# Nanobody variants against ribosomal protein bS6

The target is small ribosomal subunit protein bS6 from unclassified Nitrospirota: MPQLYESLFILRPSLADEDIPKMLDKVKATVERAGGTVEHLSNWGKRKLAYEIKQEKKGIYVQLNYRGNGAVVAELERLFRLDDAALKYLTVKVEDNKLPPAATEHAKEPEHGGVQ

The starting nanobody, numbered sequentially rather than by an antibody scheme, is: QVQLQESGGGLVQAGGSLRLSCAASGRPVSSLAMGWYRQAPGKEREFVATINRGGRTDYADSVKGRFTISRDNAKNTVYLQMNSLKPEDTAVYYCAAVPESGSLPLLRHPILYDYWGQGTQVTVSS

Folding the sequences together gives this model.
């Protein structure tokens, strides 16, 4: 089974409401074009940053679970480095048994608990 | 809004034990991922321990086997039991919380946490 990754990325708070879904689609497409599989994406919304980043005090936090390899991670992180909307990102490797149960509790087939 | 208040710090001799408490208000601790961080003078704040909403825990290598994070839903409080204390454990200890669910590796990163306590001093003498 391919390695499970989790990325957190933080978008500029000034991003227009209609541009947020476009950015999320771009992220998902980048993972898939690189040969990965998106398992879950959650928009946590605009939140106060724990510390100031690029003179912003807030950011839009998005959490993403996906499977793939190091090449998938590299391509996704290249997207974040090149896009002005991304303030910060980080990626961790995740063992399957460390995912929170909430991702599997939804009854419908949303962006949370499977391939979307 | 979540508010966090740490307590239980103090002066203790090497080899001793302390239990830190982090009392939360505003939300049940069962709905939060919570963590402990520490900062020694002249150093960056570092991860100590985390407990996710489901009760799974993770620890920094430097404290593994000596420290235990736990939670009491009835008291709405998270604890850090610190045993076999060493002088290098001397720091201000901060409690942090976030209402979102991230993986344990993600919960090691302070950028994730929305809410922070004011800190409690732990001093371990040799």
């Amino acid at each position: 089974m391919p390695q499970l990754y989790e990325s957190l990325f933080i978008l500029r708070p000034s991003l227009a409401d209609e541009d947020i879904p476009k950015m999320l689609d771009k992220v998902k497409a980048t993972v898939e074009r690189a040969g990965g599989t998106v398992e879950h994406l959650s928009n946590w919304g605009k939140r106060k940053l724990a510390y100031e980043i690029k003179q912003e005090k807030k950011g839009i936090y998005v959490q993403l679970n996906y499977r793939g390899n190091g090449a998938v991670v590299a391509e996704l992180e290249r997207l974040f480095r090149l896009d002005d909307a991304a303030l910060k990102y980080l990626t961790v490797k995740v063992e399957d048994n460390k995912l929170p149960p909430a991702a599997t509790e939804h009854a419908k087939e949303p962006e949370h608990g499977g391939v979307q | 809004q979540v508010q966090l208040q740490e307590s239980g710090g103090g002066l203790v001799q090497a080899g001793g034990s302390l239990r830190l408490s982090c009392a939360a208000s505003g939300r049940p601790v069962s709905s939060l991922a919570m963590g402990w961080y520490r900062q020694a003078p002249g150093k960056e704040r570092e991860f100590v321990a985390t407990i996710n909403r489901g009760g799974r825990t993770d620890y920094a290598d430097s404290v593994k086997g000596r420290f235990t994070i736990s939670r009491d839903n009835a008291k709405n409080t998270v604890y850090l039991q610190m045993n076999s204390l060493k002088p290098e454990d001397t720091a201000v200890y901060y409690c942090a919380a976030v209402p979102e669910s991230g993986s344990l590796p993600l919960l090691r990163h302070p950028i994730l946490y929305d809410y922070w306590g004011q800190g409690t001093q732990v001093t371990v003498s040799s």

All structures and binding effects described here are computed, not measured.

## 1. L112W

Leu112, in the binder's CDR3 loop, rests against target Trp44 and makes a backbone hydrogen bond to Arg47. With tryptophan in its place, predicted affinity falls sharply. The model finds no reliable binding arrangement, so there are no new contacts to inspect. The double ring is probably too large for the space beside Trp44.

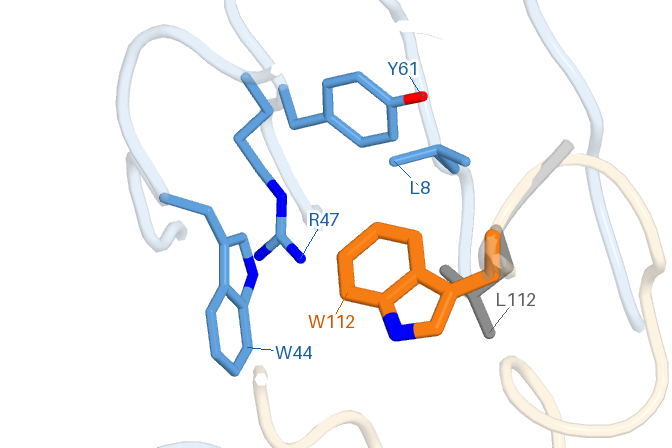
L112W near target Leu8, Trp44, Arg47 and Tyr61, with the old side chain gray, the new one orange and target residues blue. Throughout, dashed lines are the polar contacts of just the one model drawn; the description keeps to bonds found in a majority of the models.

## 2. H109V

His109 of CDR3 lies against Leu90 on a target strand. The valine mutant comes out behind in the prediction and cannot be placed with confidence. Although valine is hydrophobic, it may be too short to cover Leu90 as the flat histidine ring does.

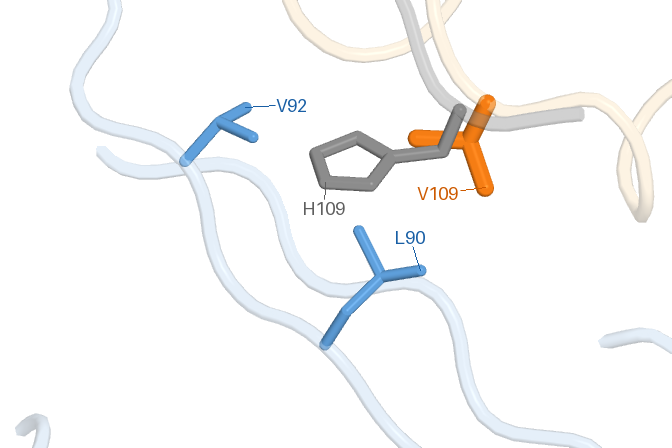
H109V beside target Leu90 and Val92.

## 3. P105I

Pro105 of CDR3 touches Val92, another target strand residue. Isoleucine makes the nanobody far less likely to bind, by the model, and no convincing complex forms. A bulky, branched hydrophobic group may fit poorly here. The starting design remains the running best.

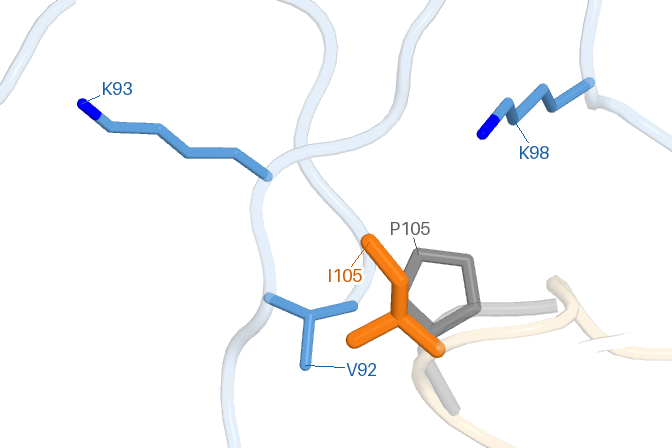
P105I with target Val92, Lys93 and Lys98.

## 4. S101I

Ser101 of CDR3 only grazes target Trp44. Predicted affinity increases with isoleucine, and this mutant becomes the running best.

Ile101 contacts Ala102 in a target loop, suggesting that a larger side chain reaches surface that serine misses. Elsewhere, Arg56 of CDR2 gains a salt bridge to target Asp96, while binder Leu112 loses its backbone hydrogen bond to target Arg47.

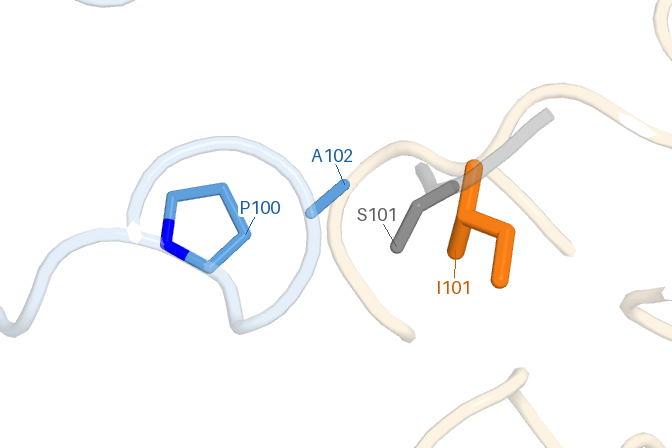
S101I near target Pro100 and Ala102.

## 5. P105E

Binder Pro105, still against target Val92, now becomes glutamate. The replacement is predicted to be helpful and is carried forward.

Glu105 lies along target Val92, Val94 and Glu95 and hydrogen-bonds to the backbone of Glu95. Its slender stem probably preserves the nonpolar contact while its tip adds a polar bond that isoleucine's side chain cannot make.

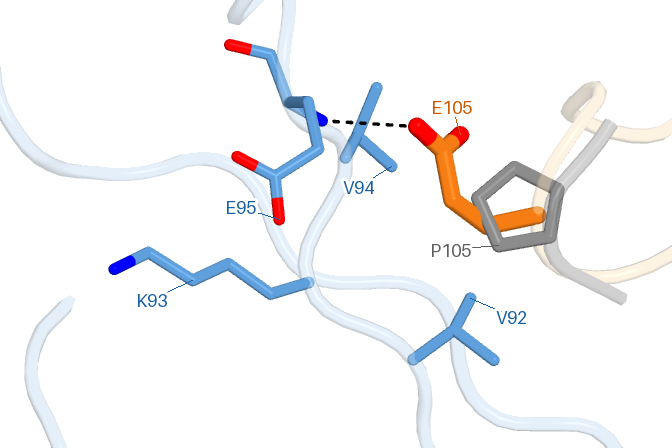
P105E alongside target Val92, Lys93, Val94 and Glu95.

## 6. G102T

Gly102 of CDR3 makes only glancing contact with target Glu6 and Pro100. Threonine comes out far behind in the prediction, with no dependable bound structure. Those faint contacts do not explain the loss; the loop may need glycine's small size or its unusual backbone angles.

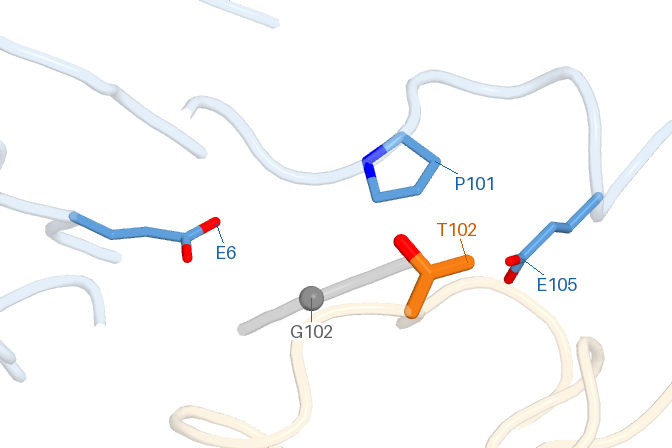
G102T near target Glu6, Pro101 and Glu105.

## 7. S103L

Ser103 of CDR3 hydrogen-bonds to target Glu6 through both backbone and side chain. Predicted affinity decreases steeply with leucine, and the nanobody's placement becomes uncertain. The likely cost is twofold: the hydroxyl bond disappears, and a larger, greasy group crowds a charged strand residue.

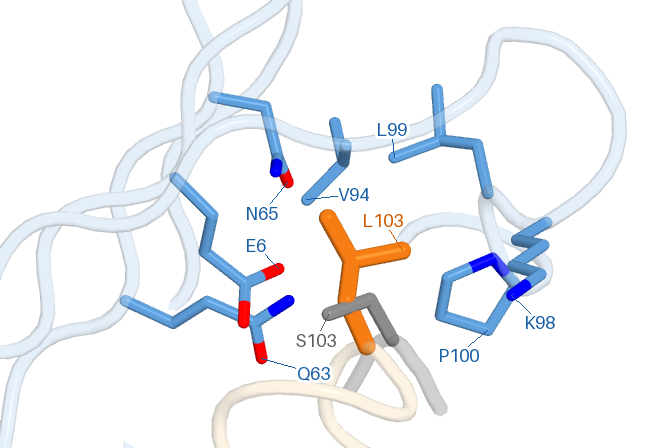
S103L among target residues including Glu6, Gln63 and Val94.

## 8. L112Y

Binder Leu112, whose partner in the running best is target Trp44, changes to tyrosine. The replacement is predicted to be harmful.

Tyr112 keeps the Trp44 contact and restores the backbone hydrogen bond to target Arg47, so the contacts do not account for the decline. Taken with the tryptophan result, it suggests that large aromatic rings fit badly here.

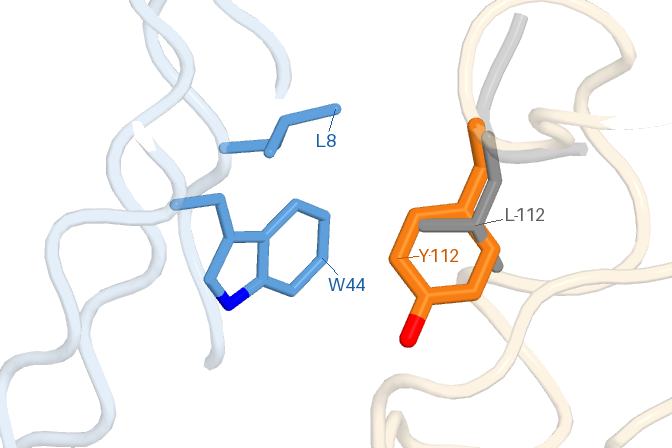
L112Y beside target Leu8 and Trp44.

## 9. D114Q

Asp114 of CDR3 touches target Arg47 and forms a salt bridge with it. With neutral glutamine, predicted affinity rises, giving a new running best.

Gln114 stays against Arg47 and hydrogen-bonds to it. Binder Ile111 gains contacts with target Leu49 and Ile53, and binder Leu112 with target Leu8, although binder Glu105 loses target Val94. Trading the salt bridge for a neutral bond may let the neighbouring hydrophobic residues settle more closely.

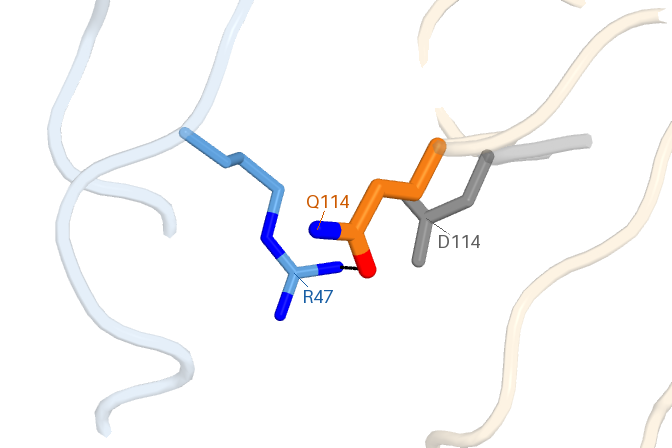
D114Q next to target Arg47.

## 10. I111K

Ile111 of CDR3 nestles among target Ile10, Leu49, Tyr51, Ile53 and Lys88, with a backbone hydrogen bond to Tyr61. The lysine mutant is much less likely to bind, by the model, which yields no trustworthy complex. Burying a positive charge in this largely hydrophobic pocket, close to another lysine, is probably costly.

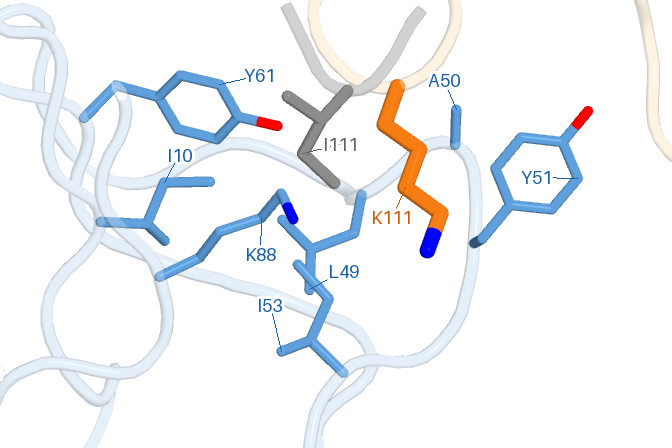
I111K amid target residues including Ile10, Leu49, Tyr51, Ile53 and Lys88.

## 11. E100M

Glu100 of CDR3 leans on target Trp44 and, in the running best, forms a salt bridge with Arg47. Replacing it with methionine decreases predicted affinity.

Met100 touches target Trp44 and Gln63, and binder Ile101 gains a backbone hydrogen bond to Gln63. However, the salt bridge goes, binder Ile111 loses target Leu49, and framework Trp116 loses target Ala50. With binder position 114 already neutral, this charge partner for Arg47 may be hard to spare.

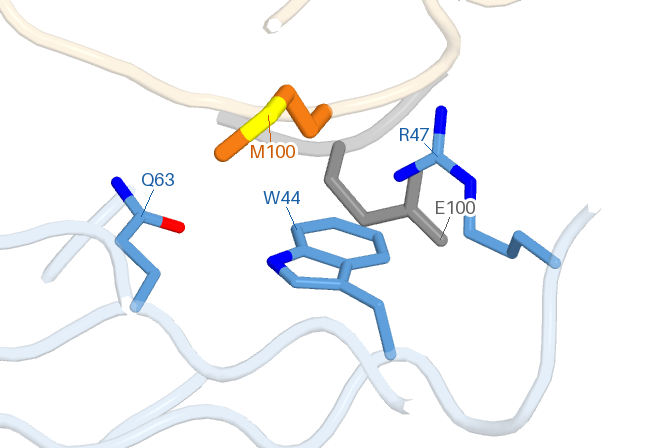
E100M with target Trp44, Arg47 and Gln63.

## 12. E105W

Binder Glu105 touches target Val92 and bonds to the backbone of Glu95, though it also sits near that residue's negative charge. Tryptophan here is predicted to be very harmful.

The nanobody shifts, Trp105 meets target Val92 and Gly113, and the hydrogen bond disappears. Binder Ile101 also loses a contact with target Pro100. As with isoleucine, hydrophobic bulk seems unsuitable, outweighing any relief from charge repulsion.

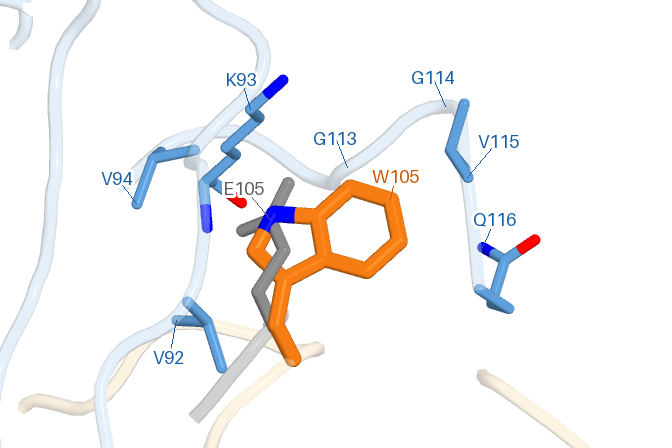
E105W near target residues including Val92, Val94 and Gly113.

## 13. S31T, P110V and L112V

Ser31 of CDR1 has no consistent target contact. In CDR3, Pro110 brushes target Ala50, and Leu112 touches target Leu8 and Trp44. The triple mutant comes out ahead in the prediction, and all three replacements join the running best.

Thr31 still has no steady partner, Val110 meets target Tyr51, and Val112 keeps Trp44 but not Leu8. Framework Arg45 gains a hydrogen bond to the backbone of target Ala50, while binder Leu106 loses target Leu8. Closer engagement of the target loop around Tyr51 may explain the gain, but no single replacement can be credited.

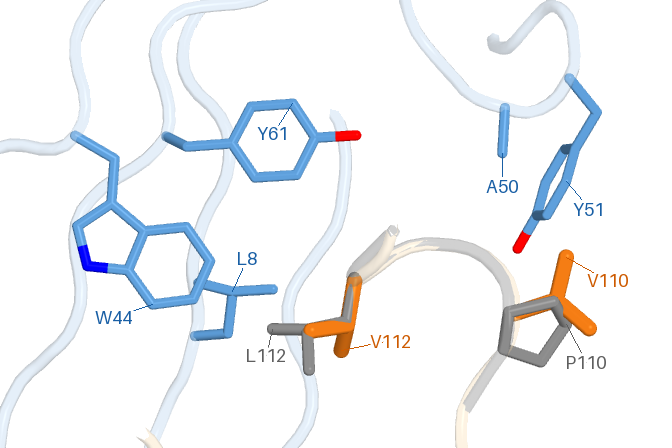
P110V and L112V with target Leu8, Trp44, Ala50, Tyr51 and Tyr61.

## 14. I101F

Binder Ile101 sits against Pro100 and Ala102 of the target. Phenylalanine leaves predicted affinity about the same, so isoleucine stays. Phe101 contacts target Pro100 and Pro101 and makes a backbone hydrogen bond to Gln63, apparently exchanging one set of contacts for another of similar value.

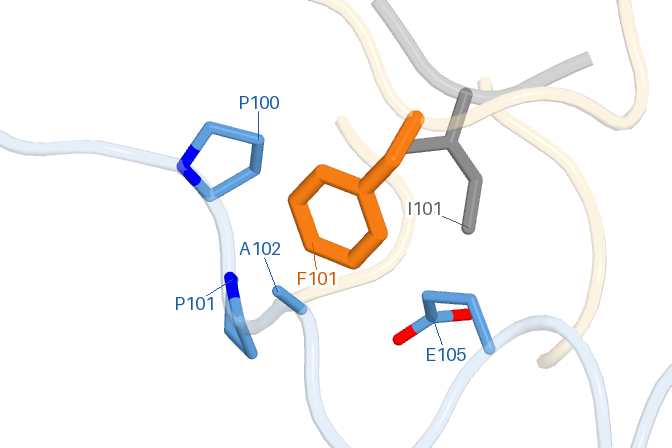
I101F near target Pro100, Pro101, Ala102 and Glu105.

## 15. I101Q

The same Ile101, resting on target Pro100 and Ala102, becomes glutamine. The replacement is predicted to be harmless but brings no clear gain, and the running best is unchanged.

Gln101 gives up those contacts and makes a backbone hydrogen bond to target Gln63. Binder Arg56 loses its salt bridge to target Asp96, and binder Glu105 loses packing against target Glu95. The contacts do not readily explain the tie, but this position appears to accept both polar and nonpolar side chains larger than serine.

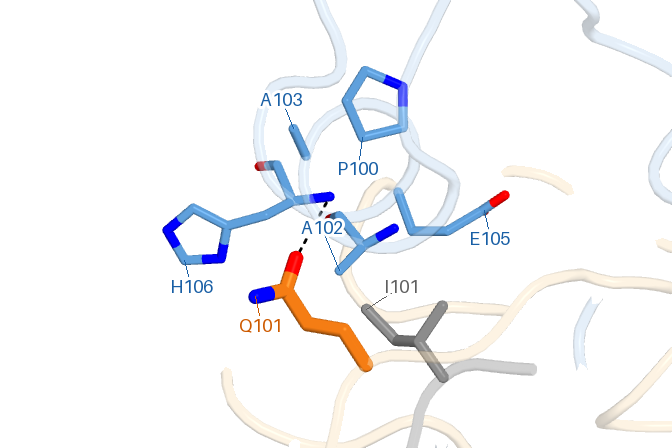
I101Q near target residues including Pro100, Ala102 and Ala103.

## What the target favors

The best design overall is mutant 13, which carries S31T, S101I, P105E, P110V, L112V and D114Q. It comes out far ahead of the start in the prediction, with a confidently modelled interface.

Its sequence is: QVQLQESGGGLVQAGGSLRLSCAASGRPVSTLAMGWYRQAPGKEREFVATINRGGRTDYADSVKGRFTISRDNAKNTVYLQMNSLKPEDTAVYYCAAVPEIGSLELLRHVIVYQYWGQGTQVTVSS

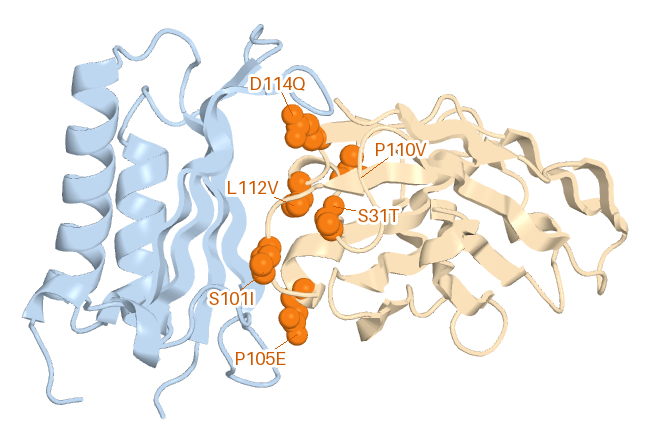
The whole final complex, with the target pale blue, the binder pale orange and side chains that differ from the start as orange spheres.

The predictions favor an interface carried by CDR3, with support from binder Arg45, Arg56 and Trp116. At its hydrophobic center, binder Ile111 fills the pocket lined by target Ile10, Leu49, Tyr51 and Ile53. Nearby, binder Val110 meets target Tyr51, binder Leu106 and His109 cover target Leu90, and a modest aliphatic residue at 112 suits target Trp44.

Around this center, the model prefers specific polar partners on the binder: Ser103 for target Glu6, Glu105 for the backbone of target Glu95, and acidic Glu100 with neutral Gln114 for target Arg47. Binder position 101 is permissive, taking isoleucine, phenylalanine or glutamine about equally, whereas 102 is best left as glycine on this evidence.

The binder replacements to avoid, by these predictions, are large aromatics at 112, hydrophobic bulk at 103 or 105, a positive charge at 111, valine at 109 and methionine in place of the acid at 100.